Designing an antibody Fv against a HicB-like antitoxin

The target is a bacterial protein containing a HicB-like antitoxin domain, and the binder is an antibody Fv with a heavy chain (HC) and a light chain (LC). All structures and binding effects here are computed, not measured.

Target sequence: MEIDFTTQIWKEGKMYVSYAKELDVSSCGKTIKEAKKNLIEAVECFLETAEEMGTLDQILEEAGFMKKRNVWKSPQVISMEKTRIAIPG

Starting design: VH: EVQLVESGAEVVKPGASVKMSCKASGYTFTSYNMHWIKQTPGQGLEWIGAIHPRTGFTSYTQKFKVKATLTSDKSSSTAYMQLSSLTSEDSAVYFCARFFKGADEWGLYWGQGTSVTVSS VL: DIVMTQSPASLTVSLGQRATISCRASKSLGGKSEKQIHWYQQRPGQPPKLLIYLASKLASGVPARFNGSGSGTDFTLNIHPVEEEDAATYYCQHNTGLLLTFGSGTKLEIK

A model of the two together, with the target as the first chain:
Amino acid sequence: MEIDFTTQIWKEGKMYVSYAKELDVSSCGKTIKEAKKNLIEAVECFLETAEEMGTLDQILEEAGFMKKRNVWKSPQVISMEKTRIAIPG
Amino acid sequence: EVQLVESGAEVVKPGASVKMSCKASGYTFTSYNMHWIKQTPGQGLEWIGAIHPRTGFTSYTQKFKVKATLTSDKSSSTAYMQLSSLTSEDSAVYFCARFFKGADEWGLYWGQGTSVTVSS
Amino acid sequence: DIVMTQSPASLTVSLGQRATISCRASKSLGGKSEKQIHWYQQRPGQPPKLLIYLASKLASGVPARFNGSGSGTDFTLNIHPVEEEDAATYYCQHNTGLLLTFGSGTKLEIK
Repeated sequence: MEIDFTTQIWKEGKMYVSYAKELDVSSCGKTIKEAKKNLIEAVECFLETAEEMGTLDQILEEAGFMKKRNVWKSPQVISMEKTRIAIPG
Repeated sequence: EVQLVESGAEVVKPGASVKMSCKASGYTFTSYNMHWIKQTPGQGLEWIGAIHPRTGFTSYTQKFKVKATLTSDKSSSTAYMQLSSLTSEDSAVYFCARFFKGADEWGLYWGQGTSVTVSS
Repeated sequence: DIVMTQSPASLTVSLGQRATISCRASKSLGGKSEKQIHWYQQRPGQPPKLLIYLASKLASGVPARFNGSGSGTDFTLNIHPVEEEDAATYYCQHNTGLLLTFGSGTKLEIK
């Protein structure tokens, strides 16, 4: 069984923060490579835990994944943008 | 044979911390989460959280996020829970437990419990 | 969030009679989620032990006088005939997401 997800990485101080958007799982590292590696390990542990508890399908369906054959497909990402607005007042 | 052996009873003062252990044997320690559950006479069983020993990944019930810290040591197959800033409400029996998913069984298998008494 | 409510909180049953313990979910557990109901027996001074898994399946070594059933919001543990060794507290348990939820517990006494 396979699953895809969107990875976002940004810098906070001296650390890189990594985030699996659809799964709401985050990690960090001192390099981009380390942050990615740590995120993959965190996602694997999250999925293993959900499978152990018998709630994986529920979690993925609530997160918008659709199961097709033997693959969980994440929601299609159409756009990623920075939007600027003024704080009222 | 799967065994979870917990550390002995603790009597501690309010405001202190306590760290208890759960030694696992009879299975691959790094392959399964270790769960921790609190039992009090009035509130029954409350799930505290879990740790995955392979990565150290933890999850907690909101009530226990500040109170409890879960760790593990792969080389000794031992999980730990530390409780901080103890009050009388923390007096309880604390269990470690492992979910087992097999062909013929699926559920929690429990250690014998660690009694913690917070007393002034 | 799912709240598991057990009833009664306690009951006293004569040897050889039937004990019935209910576990109610605050909303329907439909589909595979309803199968994630497990029952534990805790005798005095002992840790809980798995009794019933996936709503109705007996754990290893559990005698046939224990029976689990139910669906949706309502789940039942039956013990018939009740024996002296059944004096214990019984808990239902459900998994939601990565969380475990226990029922409030039911104490069974034998008279």

Binder residues carry HC or LC and are numbered sequentially along each chain. Residues without a prefix belong to the target.

The starting design sits on an acidic, largely helical surface. HC R54, HC K101 and LC K32 form salt bridges with E48, E51 and D57, respectively. HC N33 and HC H35 hydrogen-bond to E52, while HC F57 rests against C45 and HC W106 against G54. From CDR-L3, LC L98 covers F46, T49 and A50, and LC L100 meets M53. Each variant is built on, and compared with, the best design so far, called the parent sequence.

Variant 1. The binder with HC T55A is predicted to outbind the parent sequence. In CDR-H2, the threonine only grazes E41 and C45, whereas alanine settles against E41. Nearby, HC R54 gains contact with C45 and HC F57 with F46. Removing a branched side chain probably lets the loop lie closer to the helix. The change is carried forward.

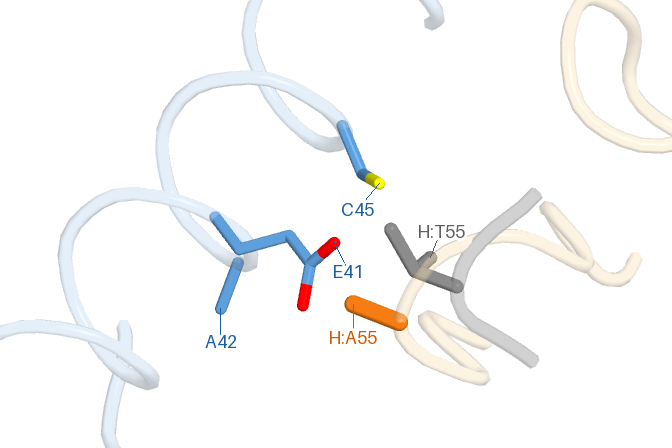
HC T55A beside E41, A42 and C45, with the old side chain gray, the new one orange and target residues blue. The close-ups each come from a single predicted structure, whose polar contacts are dashed; the text follows the consensus of the predictions, so the two can differ.

Variant 2. For LC G97L, predicted binding is greatly weakened. This CDR-L3 position keeps its backbone hydrogen bond to T55, and leucine adds contact with Q58 and I59. These contacts look favorable and do not explain the loss. The parent sequence stays.

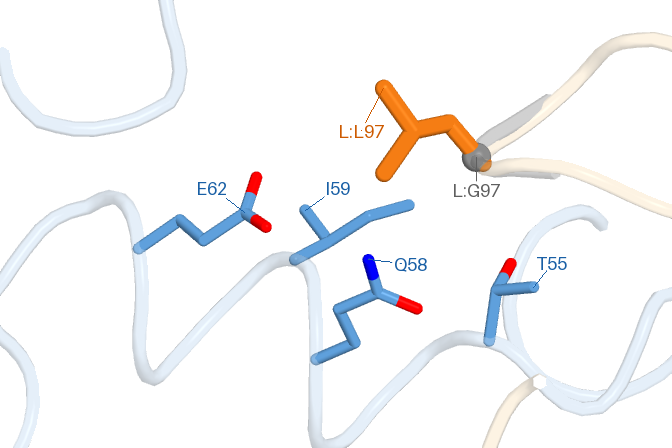
LC G97L with T55, Q58, I59 and E62.

Variant 3. Where HC K101L, LC K32T and LC L98Y are made together, predicted affinity falls sharply. The variant cannot be placed reliably on the target, so its contacts are unknown. It gives up the lysines that pair with E51 and D57, and puts a larger, more polar ring where leucine fits against F46, T49, A50 and I59. Any of these could be costly, and none is kept.

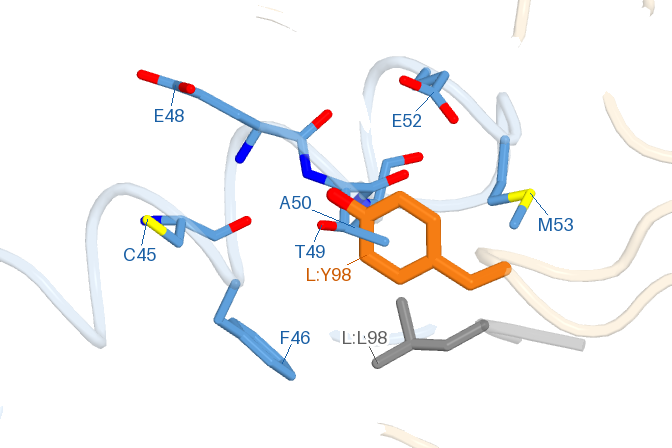
LC L98Y, laid onto the parent's pose, near F46, T49, A50 and M53.

Variant 4. Set the LC T96N variant against the parent sequence, and they are predicted to bind about equally. Threonine in this CDR-L3 position only brushes T55, while asparagine hydrogen-bonds to Q58. A surface hydrogen bond replaces bonds to water, which may be why it brings no clear gain. Threonine stays.

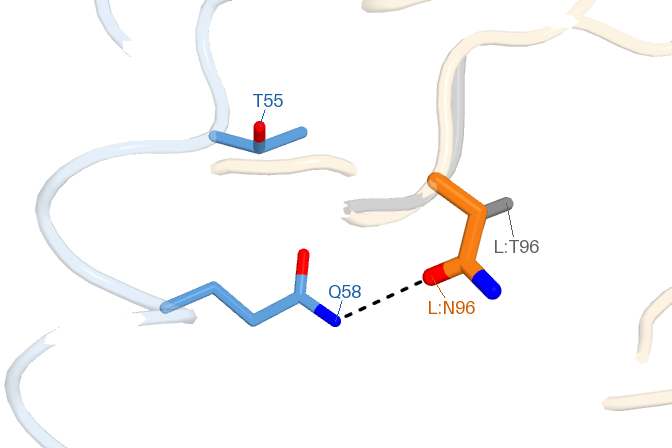
LC T96N with T55 and Q58.

Variant 5. The binder with HC F57W, LC G97D and LC L100Y is predicted to underperform the parent sequence. Tryptophan keeps the contacts with C45 and F46 and reaches T49, while tyrosine stays on M53 and adds a hydrogen bond to E52. Aspartate retains the backbone bond to T55 but brings a negative charge close to E62. Repulsion is a plausible cause, although the changes are not tested separately. All are dropped.

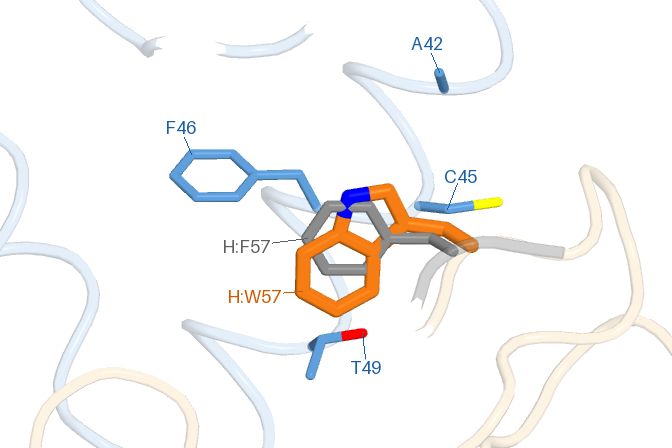
HC F57W with A42, C45, F46 and T49.

Variant 6. For HC N33S, predicted binding is improved. In CDR-H1, asparagine lies against and hydrogen-bonds to both T49 and E52. Serine keeps the T49 interactions and the backbone bond to E52 but gives up the side-chain contacts with E52, which HC Y32 now leans against. The shorter side chain may let the loop seat more comfortably. This variant becomes the parent sequence.

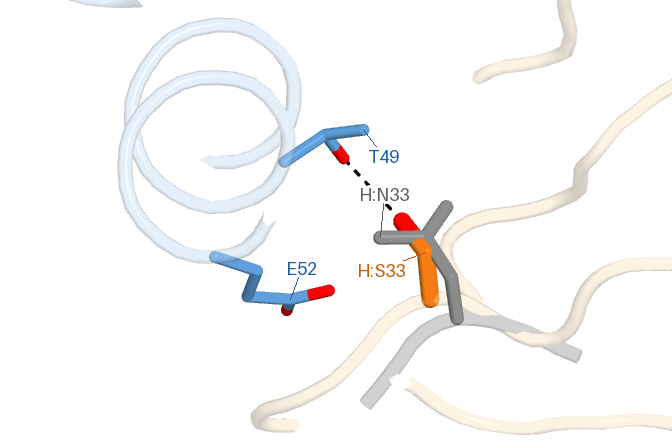
HC N33S with T49 and E52.

Variant 7. Where LC K32H is made, predicted affinity is preserved. The CDR-L1 lysine forms a salt bridge with D57. Histidine, usually uncharged, lies against D57 and E61 and hydrogen-bonds to E61. The new interactions seem to make up for the lost charge pair, but with no clear gain the lysine stays.

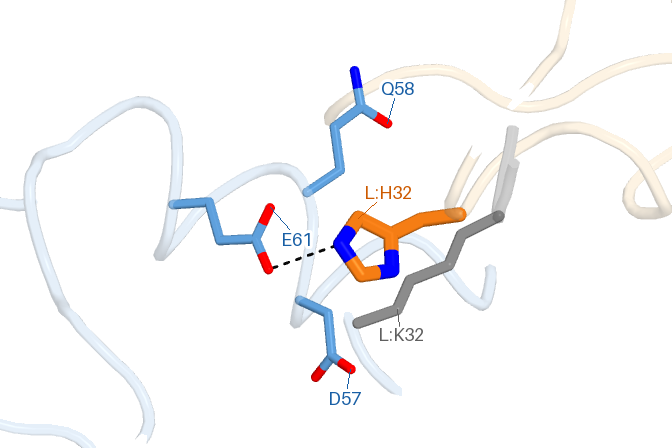
LC K32H with D57, Q58 and E61.

Variant 8. Take HC S31L, HC F57Y and LC T96V together, and the variant is predicted to bind more weakly than the parent sequence. Tyrosine meets C45 and F46 just as phenylalanine does. The other positions stay marginal, with leucine losing a faint touch on E52 and valine one on Q58. Such small differences do not explain the decline, and the changes are set aside.

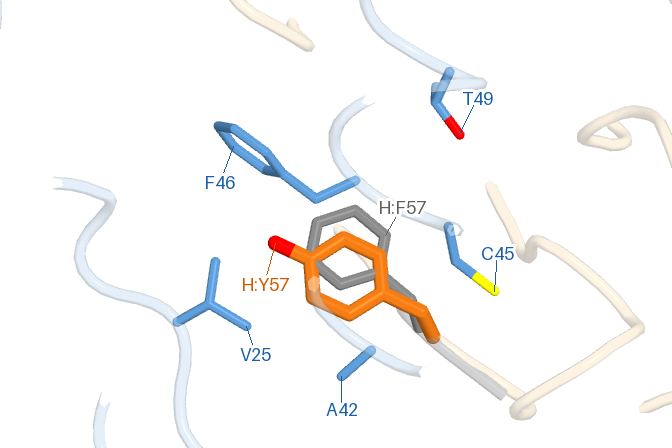
HC F57Y with A42, C45, F46 and T49.

Variant 9. The binder with HC R54I is predicted to fall far short of the parent sequence. This CDR-H2 arginine forms salt bridges with E44 and E48 and lies along C45. Isoleucine keeps only the C45 contact, and HC H52 also stops packing against E48. The acidic face of this helix appears to need a positive partner, for which hydrophobic contact is a poor substitute. Arginine stays.

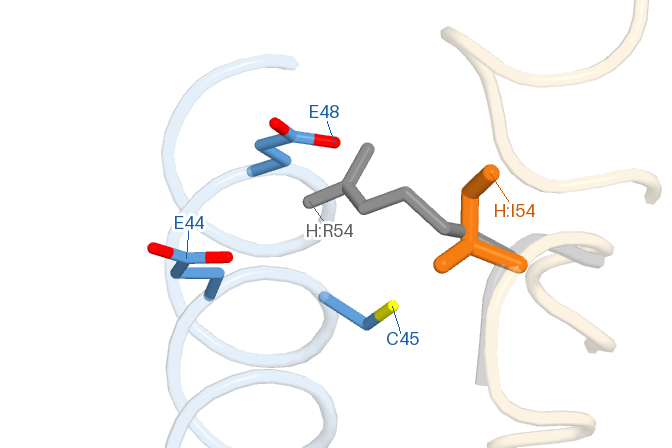
HC R54I with E44, C45 and E48.

Variant 10. For LC L100I, predicted binding is essentially unchanged. Both isomers rest against M53 from CDR-L3. The flexible methionine can probably adapt to either branching pattern, so hydrophobic character may matter more than exact shape. Leucine is retained.

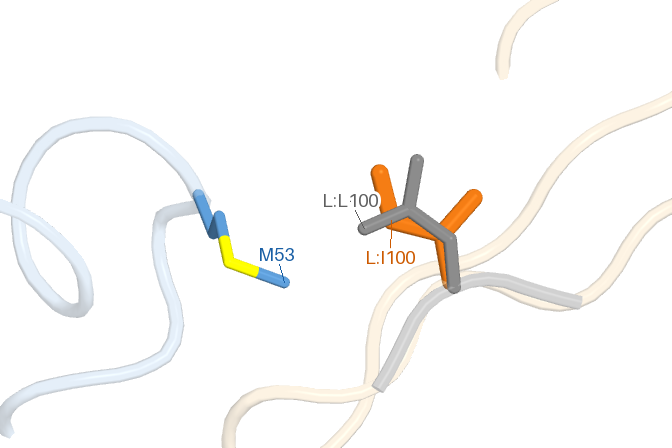
LC L100I with M53.

Variant 11. Where HC F57V is made, predicted affinity holds steady. Phenylalanine touches C45 and F46, while the smaller valine touches A42 and C45. Elsewhere, HC W106 loses its packing against E52. The aromatic ring thus seems dispensable at this CDR-H2 position, but the parent sequence stands.

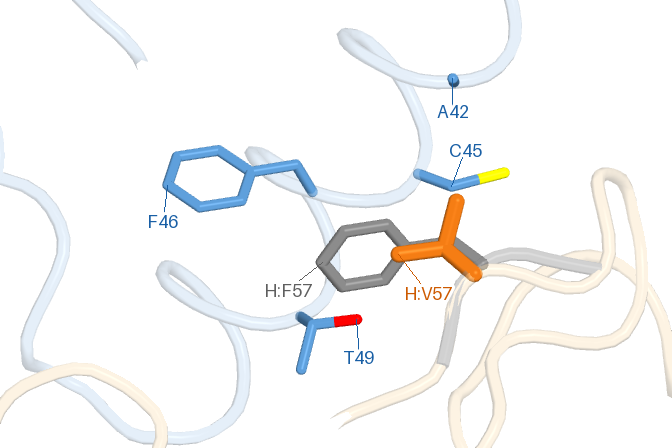
HC F57V with A42, C45, F46 and T49.

Variant 12. Compare the HC A55G variant with the parent sequence, and predicted binding is about the same. Without the methyl group that meets E41, glycine only skims E41 and C45, and HC W106 again loses packing against E52. This suggests that alanine's advantage over threonine lies mostly in being small. Alanine stays.

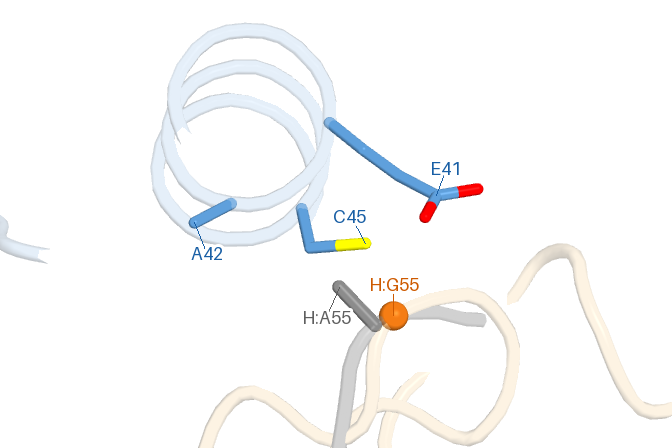
HC A55G with E41, A42 and C45.

Variant 13. The binder with HC F99Y, HC W106F and LC N95S is predicted to bind less well than the parent sequence. In CDR-H3, tyrosine preserves the contacts with E52 and M53. Phenylalanine still covers G54 but, lacking tryptophan's ring NH, loses the hydrogen bond to the E52 backbone, along with the packing there. In CDR-L3, serine loses asparagine's bond to the M53 backbone and only grazes M53 and T55. These lost bonds are likely contributors, though their shares are unknown. Nothing is kept.

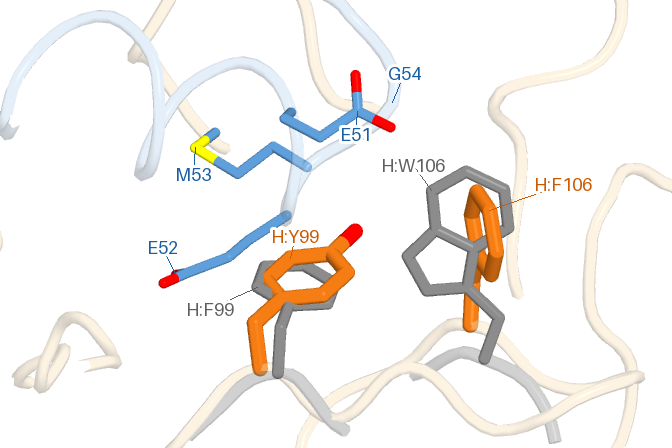
HC W106F and HC F99Y with E51, E52, M53 and G54.

Variant 14. For HC F57N, HC F100I and LC G97L together, predicted binding is improved. Asparagine trades the ring's packing on C45 and F46 for a light touch, and HC A55 now reaches A42 and C45. HC position 100 makes no lasting target contact with either side chain. LC L97 lies against Q58 and I59 and adds a backbone hydrogen bond to Q58 beside the one to T55. Meanwhile, HC R54 loses its salt bridge with E44, and HC H52 its packing against E48.

LC G97L alone is strongly unfavorable in variant 2, so its effect may depend on the accompanying changes or on HC N33S, adopted since. No single change can take the credit, and all three are carried forward.

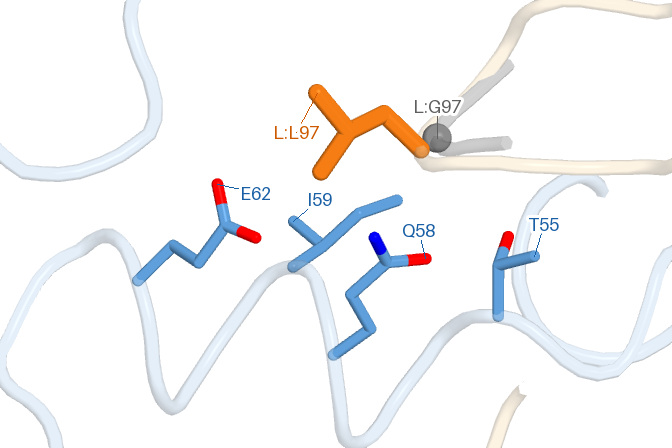
LC G97L with T55, Q58, I59 and E62.

Variant 15. Where HC A55K is made, predicted affinity drops steeply. Lysine gains a salt bridge with E41 and still touches C45, but loses alanine's contact with A42. HC R54 also loses contact with E41, HC K101 its salt bridge with E51, and LC K32 its packing against D57. A long side chain here probably shifts the whole binder, consistent with the preference for alanine or glycine. The change is rejected.

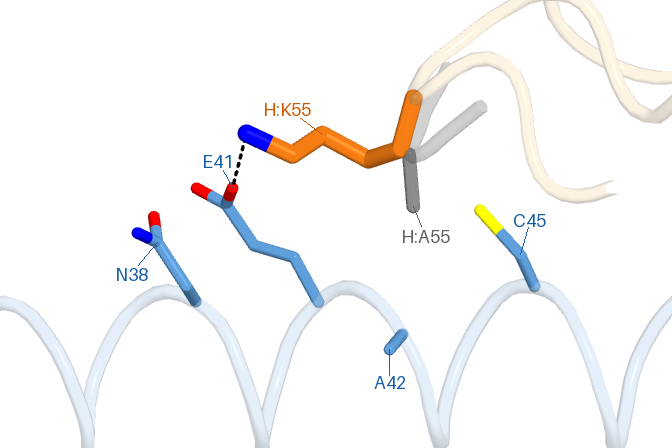
HC A55K with N38, E41, A42 and C45.

Variant 16. Weigh the variant with HC S31H, HC S33D and HC K101G against the parent sequence, and it is predicted to bind far more weakly. No dependable bound arrangement emerges. In the parent, HC S31 only brushes E48 and E52, HC S33 bonds to T49 and E52, and HC K101 pairs with E51. Adding an acid near E52 while removing a positive charge plausibly makes a poor match for this surface, but the causes cannot be separated. The parent sequence stays.

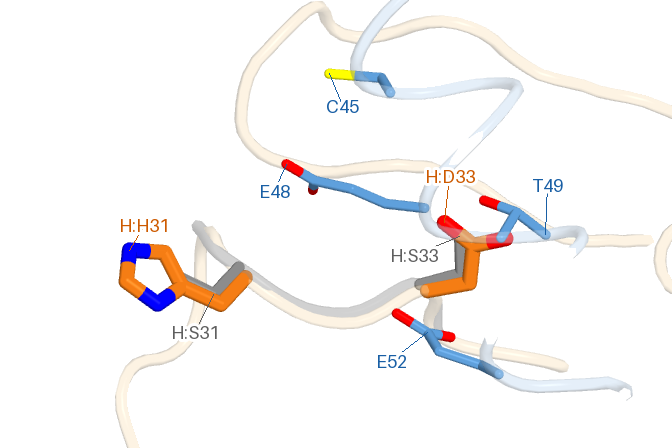
HC S31H and HC S33D, laid onto the parent's pose, near C45, E48, T49 and E52.

Variant 17. The binder with HC Y32K is predicted to match the parent sequence. Both side chains lie against E52 from CDR-H1, and lysine forms no salt bridge with it. Its long carbon chain may simply stand in for the ring. Tyrosine is retained.

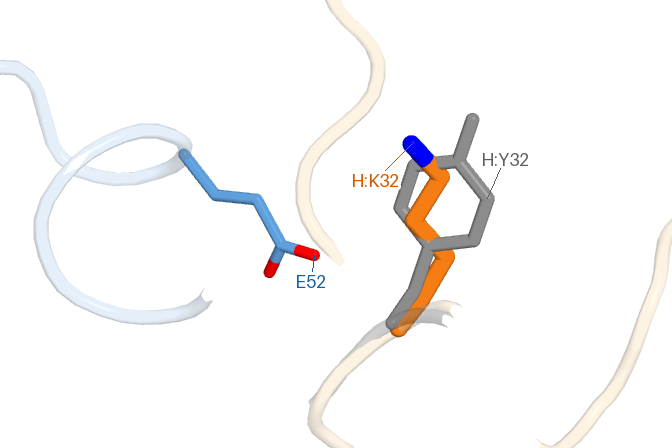
HC Y32K with E52.

The best design overall is variant 14, which carries HC N33S, HC T55A, HC F57N, HC F100I and LC G97L. It is predicted to bind far better than the starting design, and its interface is modelled with confidence.

Final design: VH: EVQLVESGAEVVKPGASVKMSCKASGYTFTSYSMHWIKQTPGQGLEWIGAIHPRAGNTSYTQKFKVKATLTSDKSSSTAYMQLSSLTSEDSAVYFCARFIKGADEWGLYWGQGTSVTVSS VL: DIVMTQSPASLTVSLGQRATISCRASKSLGGKSEKQIHWYQQRPGQPPKLLIYLASKLASGVPARFNGSGSGTDFTLNIHPVEEEDAATYYCQHNTLLLLTFGSGTKLEIK

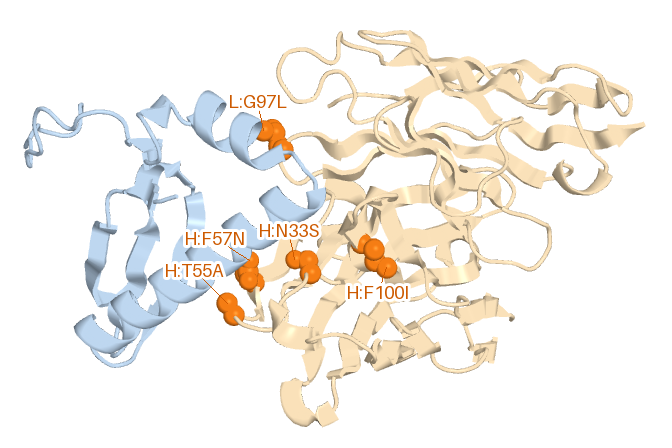
The final complex, with the target pale blue, the binder pale orange and side chains that differ from the start as orange spheres.

Against this target, the predictions favor a positive charge facing E48, supplied by HC R54, and small residues where the loops approach the helix: alanine or glycine at HC 55 and serine at HC 33. They also support keeping HC K101 opposite E51, and HC W106 and LC N95 bonded to the backbone of E52 and M53, although these are only changed in combinations.

The favored design covers the nonpolar patch with LC L98 on F46, A50 and I59, and with HC F99 and leucine or isoleucine at LC 100 on M53. HC 57 needs no aromatic ring, LC 32 accepts lysine or histidine, and leucine at LC 97 appears to depend on context. The predictions argue against bulk at HC 55, against a hydrophobic replacement for HC R54 and, more tentatively, against acids near E52 or E62. A new hydrogen bond or salt bridge does not by itself ensure better predicted binding, especially when it disturbs the fit elsewhere.